Design review of a minibinder against bacterial diadenosine hexaphosphate hydrolase

The target, diadenosine hexaphosphate hydrolase: MKTSAGILLYRPFEDGDIEVLLVRPSGLHRSGGPKPWSLPKGLPDPGETLEQAARRETWEEAGVKAADLFPLGSIQYTTKSRKIVHAWGGLIPDDADPHCASWEVDRVAFLSVDEAHSVLHRDQRPFVDRLVEYLTEDLDGFRNAEREVG

The starting minibinder, 81 residues long: NPMTIEEQLEDLEERLDRAVEKVRGALAKSEAAGEAFVLSPVNGRGAFRIGSPQSASSAIDILRNRYLIKRKKLRKKLAAQ

The two are predicted to dock like this:
Amino acid sequence: MKTSAGILLYRPFEDGDIEVLLVRPSGLHRSGGPKPWSLPKGLPDPGETLEQAARRETWEEAGVKAADLFPLGSIQYTTKSRKIVHAWGGLIPDDADPHCASWEVDRVAFLSVDEAHSVLHRDQRPFVDRLVEYLTEDLDGFRNAEREVG
Amino acid sequence: NPMTIEEQLEDLEERLDRAVEKVRGALAKSEAAGEAFVLSPVNGRGAFRIGSPQSASSAIDILRNRYLIKRKKLRKKLAAQ
């Protein structure tokens, strides 16, 4: 089983829309077509937390240094082996300049939610749904702030 | 009488203002105490950890994005009247 970590970055786009940053891995799928798009992600190096790996891989693949993140949980799926992907969401920094930062990536783009659903690896589609859910949570109705304990 | 869509838009903006003030209040408490504070929703998910001006700014950005998404839905309903 392989565990990878990645970041689904978003930006505001026009009145209330959002777009998400995806990458397309270089090369071809074994079926002969282009590989599906993916959020930037990869395996942790020794000693990395999953969040550290997600930040490093986003820099290495898309050239973006992520800022503050919120969790999007994980998904599991099986290809040749069982895989777990952990993801975070975050607002793309104002000064980011996304690009193909590695030969392993041949496209980097902001896509609408609908476009992302159509091109994204099927098993990663829930991360887009979770991002949208997070961004559509209630605006108010917070309890009084409490000290963080531990 | 139910609120008009225009009244709902005004209410939405007031809700954003109140939420932002809650974040700023949490930041003020955090600075006074030298500790992080957690702002938890009564319903839903996604508590905000406020321990610095940067974390407060990040929380406010998320709240503004939520506002914009909700505003777009209301504006679409208004245009369809």

The site centres on the target's C-terminal stretch, Tyr134 to Glu148, where hydrophobic Leu139 and Phe142 lie among acidic residues. The binder's two helices meet this stretch, and its first strand and flanking loops pair with the target backbone between Gly141 and Glu148. The second helix also reaches an adjoining target surface that includes Tyr10, Asp15, Asp17, Asp68 and Leu91.

All structures and effects on binding here are computational judgments from a model of the interface, not measurements. Each candidate adds one binder mutation to the running best, initially the starting design, and is compared with it.

Lys70Met, in the second helix, is predicted to be severely damaging. The lysine hydrogen-bonds to the backbone of target Thr136 and Glu137 and lies against Asp138 and Leu139. Methionine keeps only the Leu139 contact. It has a similar shape but no amino group, which suggests that those backbone bonds matter.

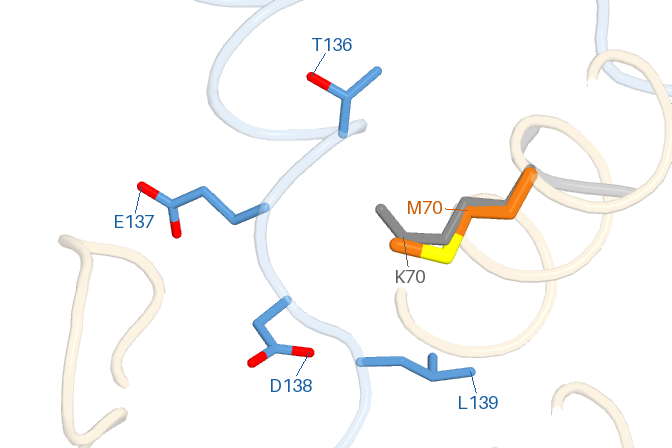
Lys70Met beside target Thr136 to Leu139, with the old side chain gray, the new one orange and target residues blue. These views use one predicted model apiece and draw its polar contacts as dashes; only those that persist from model to model count as bonds in the text.

Arg66Leu, one helical turn away, also gives a far poorer predicted binder. Arginine donates hydrogen bonds to the backbone of target Tyr134 and Asp138 and rests against Leu135 and Glu137. Leucine cannot make those bonds, a plausible cause, though the mutant's placement is too uncertain to describe its contacts.

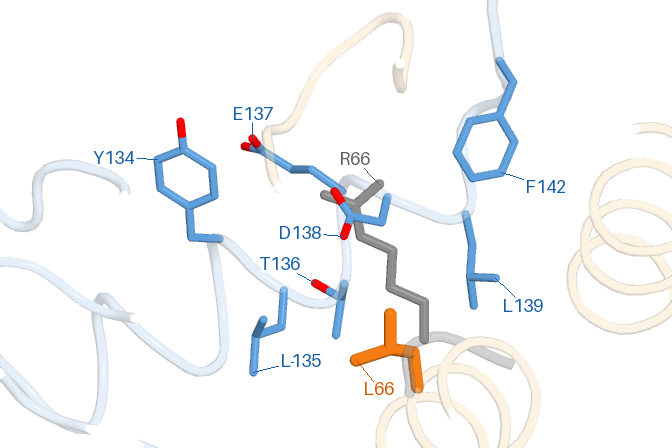
Arg66Leu with target Tyr134 to Leu139 and Phe142.

Leu12Glu, in the first helix, underperforms in silico. A hydrophobic contact with target Leu139 gives way to a carboxylate close to target Asp138. The lost packing and the repulsion between like charges probably both contribute.

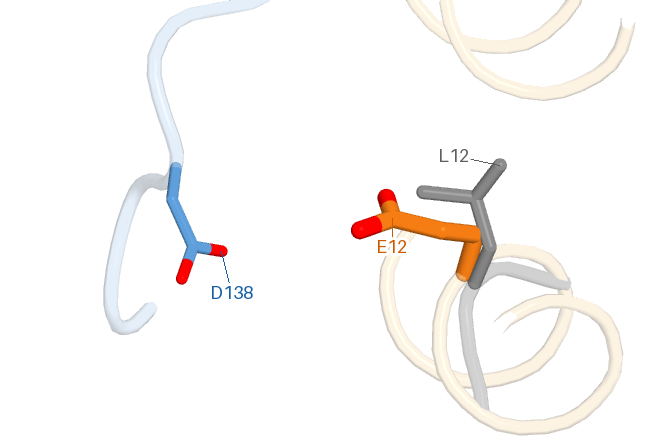
Leu12Glu near target Asp138, with the old binder superimposed on the new pose.

Ala19Phe, further along that helix, is predicted to be damaging. Alanine only grazes target Leu139 and Phe142, whereas the ring contacts both, along with Gly141. However, binder Leu12 loses target Leu139, and binder Arg18 loses its salt bridge to target Asp140. The added bulk may displace useful contacts as it makes its own.

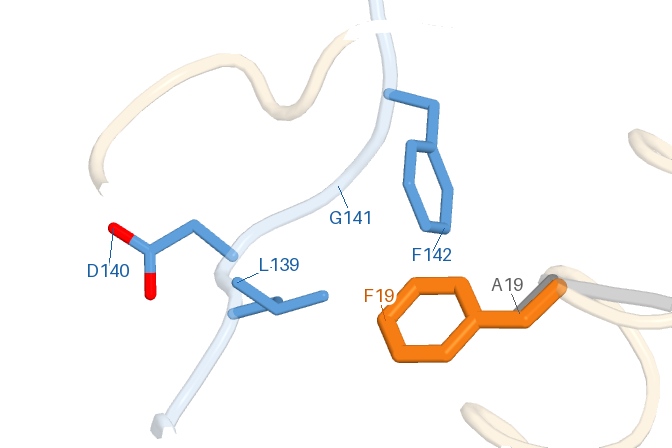
Ala19Phe beside target Leu139 to Phe142.

With Leu68His, in the second helix, the candidate underperforms by a wide margin in silico. The leucine makes only a glancing contact with target Gly16, and the histidine variant has no reliable modelled position. The contacts do not explain so large a loss.

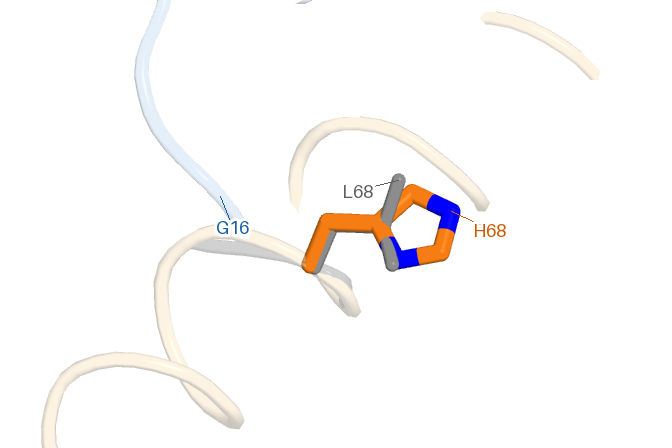
Leu68His near target Gly16, with the variant superimposed on the earlier design's pose.

Asp61Gly, in the same helix, is predicted to be tolerated, with no clear gain. Aspartate lies against target Leu91, while glycine has no consistent partner. A charged side chain on a hydrophobic one probably contributes little. The starting design remains the running best.

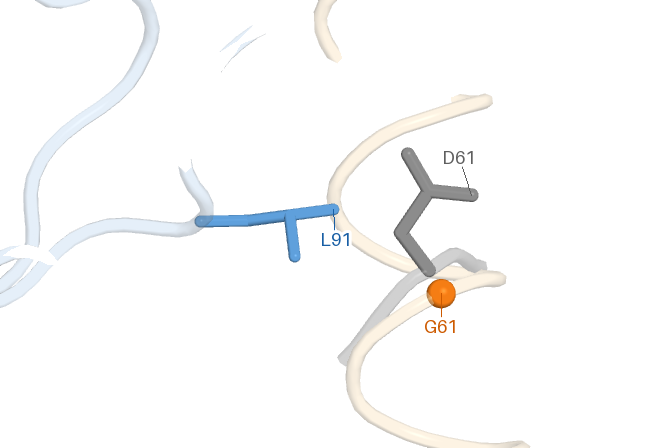
Asp61Gly beside target Leu91.

Ser58Ala, a turn earlier, leaves predicted binding essentially unchanged and is not kept. Alanine still touches target Asp68 but lacks the hydroxyl that hydrogen-bonds to it, so that bond appears dispensable.

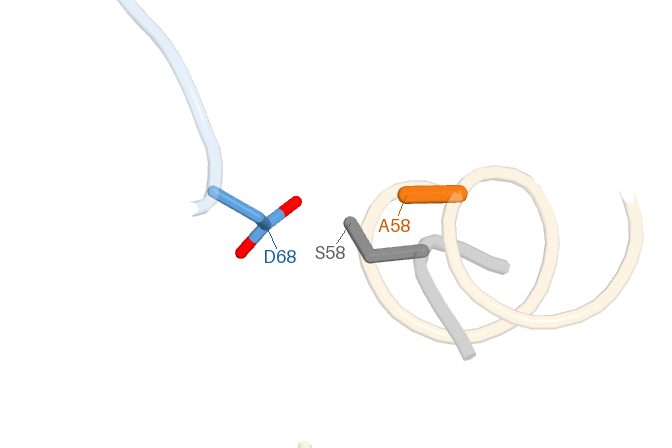
Ser58Ala next to target Asp68.

Pro41Trp, in the loop after the first strand, makes a much poorer predicted binder. Proline rests on target Phe142, and tryptophan extends that contact across Glu137 to Asp140. The wider footprint does not help, perhaps because the loop relies on proline's rigidity or because the indole crowds a segment that the helices already hold.

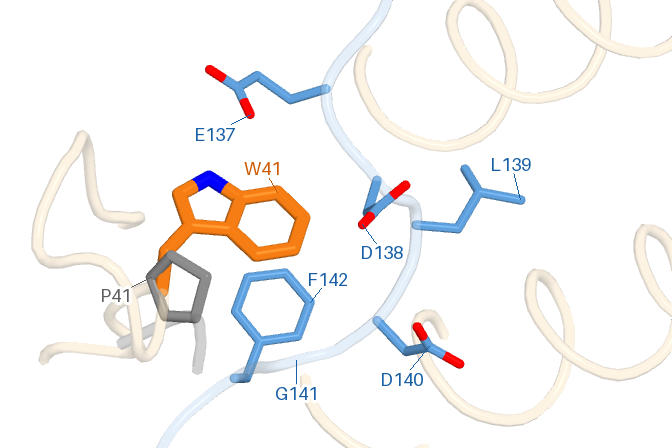
Pro41Trp with target Glu137 to Phe142.

Val42Lys, at the next loop position, is predicted to be highly advantageous and becomes the running best. Both residues touch target Gly141 and pair with its backbone, but packing against target Arg143 is replaced by a backbone hydrogen bond to it. The second helix changes partners too: binder Gln54, Asn65 and Leu68 gain contacts with target Asp68, Pro12 and Glu14 respectively, while binder Arg71 and Arg75 lose salt bridges to target Asp15. A positive charge may suit this acidic site, but the lysine forms no salt bridge, so the benefit may be indirect.

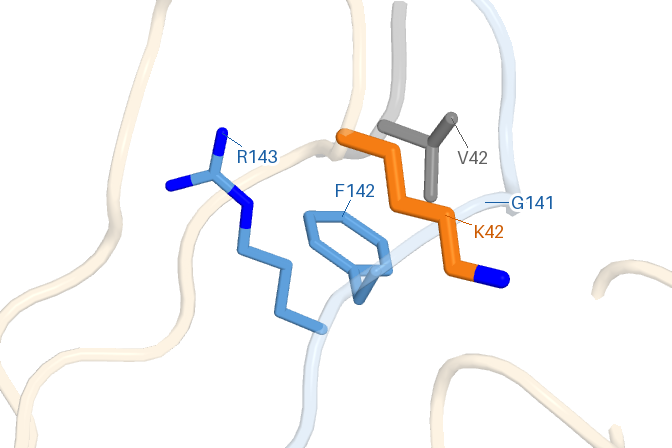
Val42Lys beside target Gly141, Phe142 and Arg143.

Lys22Ala, in the first helix, greatly underperforms this new running best in silico. The lysine only brushes target Phe142 to Asn144 here, and alanine settles against Phe142. The newly gained contacts of binder Gln54, Asn65 and Leu68 all disappear, suggesting an effect on how the whole binder sits.

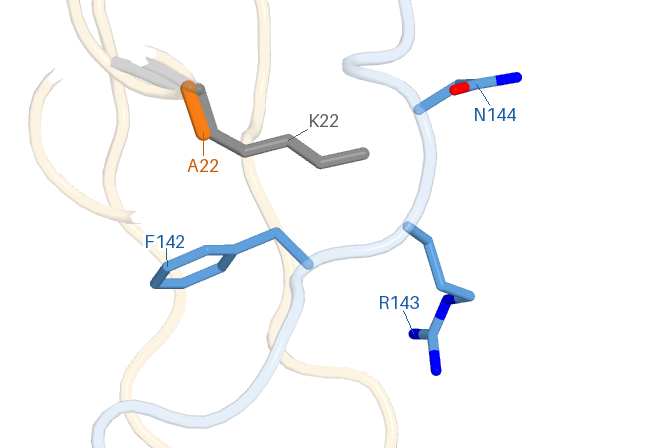
Lys22Ala near target Phe142, Arg143 and Asn144.

Leu63Tyr, in the second helix, is predicted to be very damaging. Leucine sits against target Phe142, and the tyrosine variant cannot be placed with confidence. A larger ring with a polar tip may not fit this hydrophobic spot.

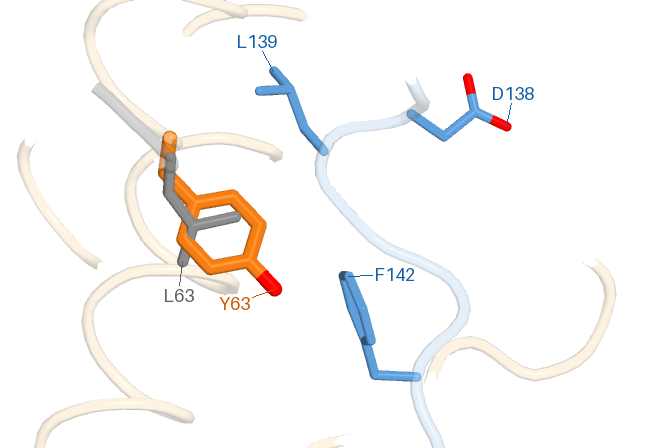
Leu63Tyr with target Asp138, Leu139 and Phe142.

Asn65Thr, in the same helix, is a better predicted binder and joins Val42Lys in the running best. Threonine gives up asparagine's hydrogen bond to target Tyr10, keeps the packing against Tyr10 and Pro12, and adds Leu135. Its methyl group plausibly suits this largely nonpolar patch. Binder Ile69 also gains contact with target Thr136, and binder Arg71 forms a salt bridge with target Glu14.

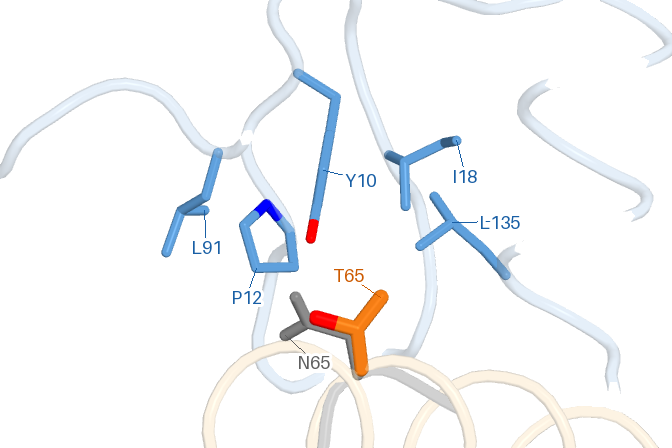
Asn65Thr among target Tyr10, Pro12, Ile18, Leu91 and Leu135.

Arg71Glu, later in the second helix, underperforms heavily in silico. Arginine engages target Glu14 through both a salt bridge and a hydrogen bond to its backbone, whereas glutamate finds no lasting contact. Binder Thr65 and Leu68 also let go of target Pro12 and Glu14. The reversed charge is probably repelled by this acidic target loop.

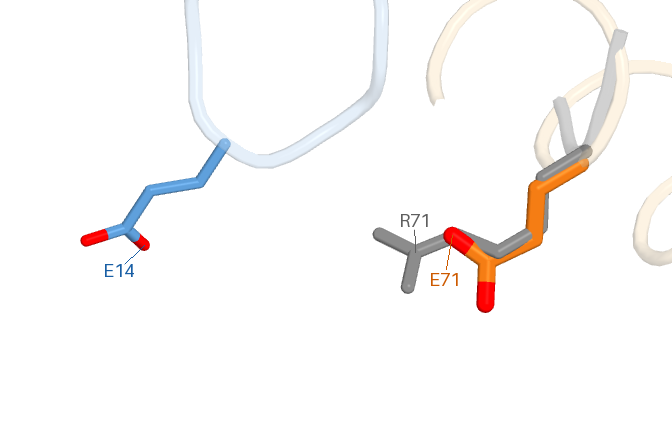
Arg71Glu beside target Glu14.

Gly46Ala, in the loop before the second strand, is predicted to be neutral and is not carried forward. The added methyl turns a marginal contact with target Tyr134 into a firmer one. There seems to be room for it, but little to gain.

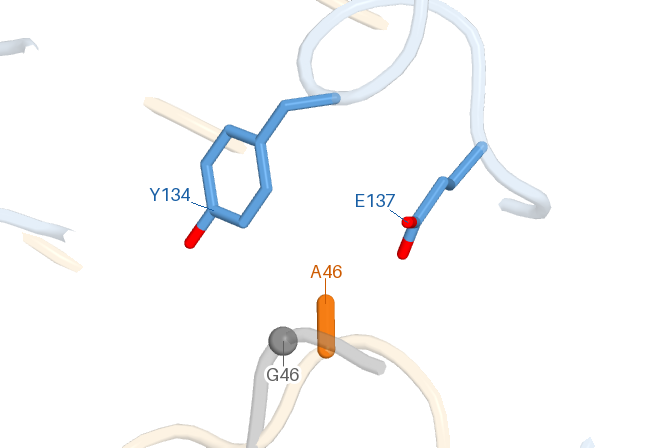
Gly46Ala near target Tyr134 and Glu137.

Val38Gly, in the first strand, yields a poorer predicted binder. Valine pairs with the backbone of target Glu146 and leans on Glu148. Glycine pairs with target Arg143 instead, and binder Leu39 loses target Ala145. Beta-branched residues favor strands, so flexible glycine may let the pairing slip.

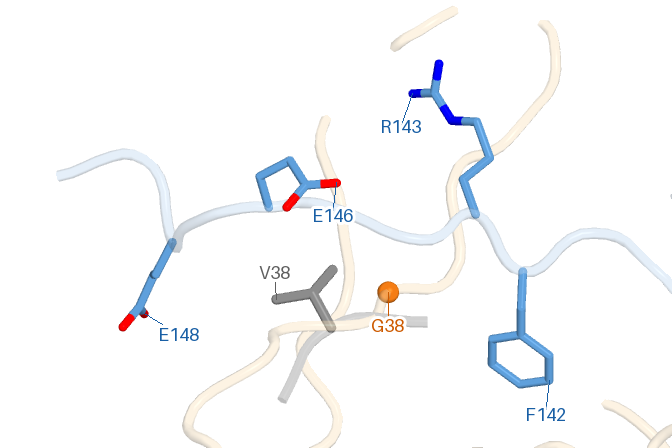
Val38Gly with target Phe142, Arg143, Glu146 and Glu148.

Ile69His, in the second helix, is predicted to be damaging. Isoleucine covers target Leu135 and Thr136, but histidine retains only Thr136, and binder Thr65 and Leu68 lose target Pro12 and Glu14. A flat, polar ring is probably a poorer match for the target's leucine than an aliphatic side chain.

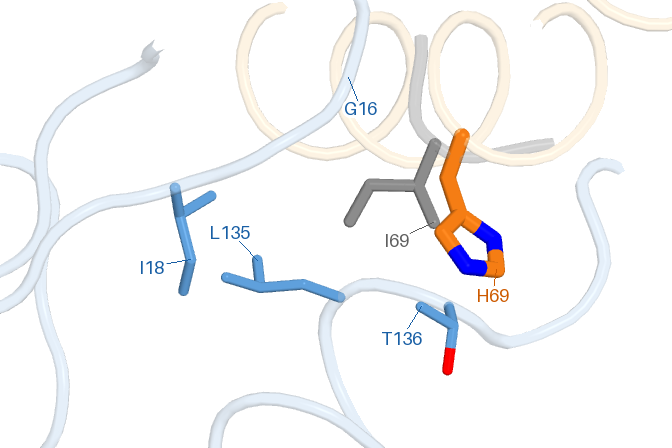
Ile69His among target Gly16, Ile18, Leu135 and Thr136.

Ser58Lys underperforms the running best in silico. Lysine stays against target Asp68 but loses serine's hydrogen bond and forms no salt bridge in return. Since alanine loses the same bond without penalty in the starting design, lysine's length or charge is the likelier problem.

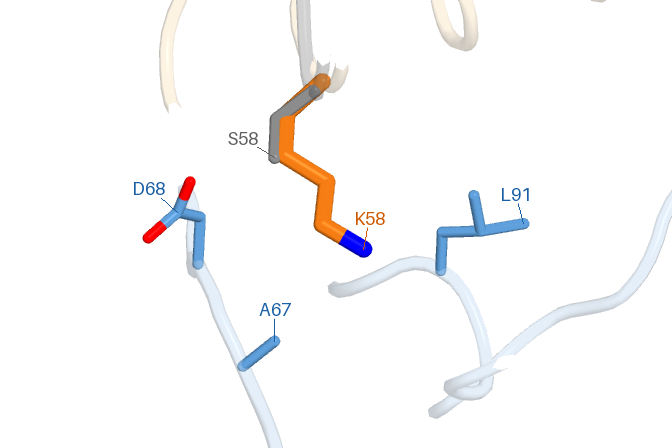
Ser58Lys near target Ala67, Asp68 and Leu91.

Ala26Trp, in the first helix, is predicted to be tolerated but no better, and is not kept. Tryptophan lies against target Ala145, which alanine scarcely reaches, while binder Phe37 loses its own contact with that residue. This exchange, with other gains and losses elsewhere, appears to cancel out.

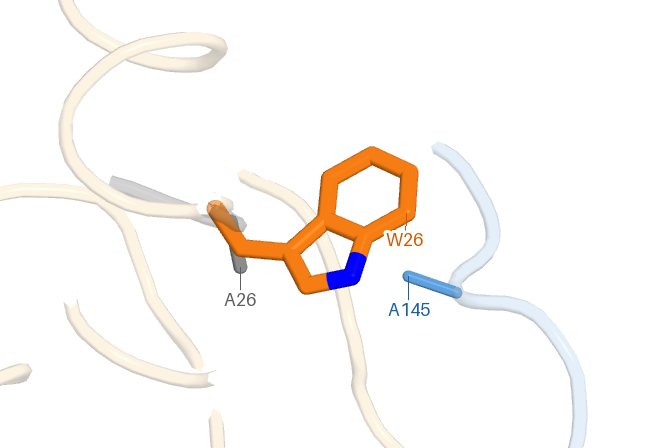
Ala26Trp beside target Ala145.

Glu35Gln, in the loop before the first strand, performs on a par with the running best in silico and does not replace it. The salt bridge to target Arg147 becomes a hydrogen bond and the packing remains, so a neutral polar partner seems sufficient.

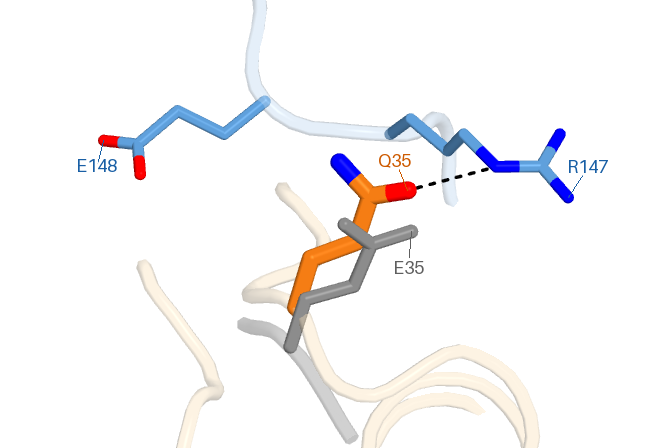
Glu35Gln next to target Arg147 and Glu148.

The best design overall carries Val42Lys and Asn65Thr. It is a far better predicted binder than the starting design, and its interface is modelled with confidence.

Its sequence: NPMTIEEQLEDLEERLDRAVEKVRGALAKSEAAGEAFVLSPKNGRGAFRIGSPQSASSAIDILRTRYLIKRKKLRKKLAAQ

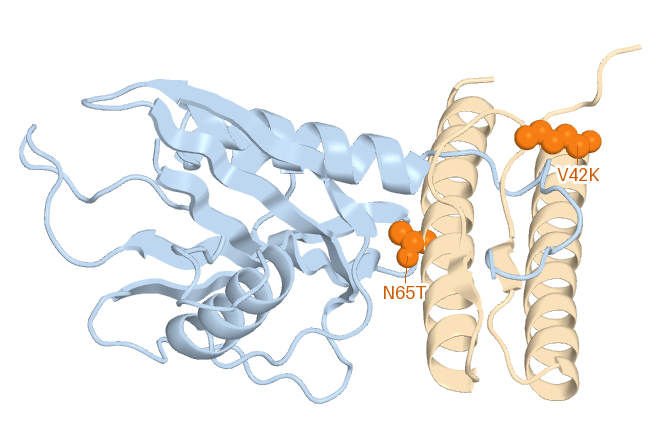
The whole final complex, with the target pale blue, the binder pale orange and the Val42Lys and Asn65Thr side chains as orange spheres.

The predictions favor a binder that holds the target's C-terminal stretch by both its backbone and its hydrophobic side chains. Binder Arg66 and Lys70 supply long, positive hydrogen-bond donors where the target helix ends. Binder Leu12 and Leu63 provide aliphatic packing around target Leu139 and Phe142, and binder Ile69 does the same at target Leu135. Along the paired strand and its loop, the preferred binder residues are valine at 38, proline at 41 and lysine at 42. Threonine at binder position 65 suits the patch formed by target Tyr10, Pro12 and Leu135, and arginine at binder position 71 complements target Glu14. Binder Lys22 and Leu68 are also worth keeping, for less evident reasons.

The predictions disfavor acidic side chains at binder positions 12 and 71, large aromatics at 19, 41 and 63, histidine at 68 and 69, glycine at 38, and nonpolar replacements at 66 and 70. Position 58 accepts a small residue better than lysine. Positions 26, 35, 46 and 61 each tolerate the one substitution tried, and added contact alone is no sign of better predicted binding.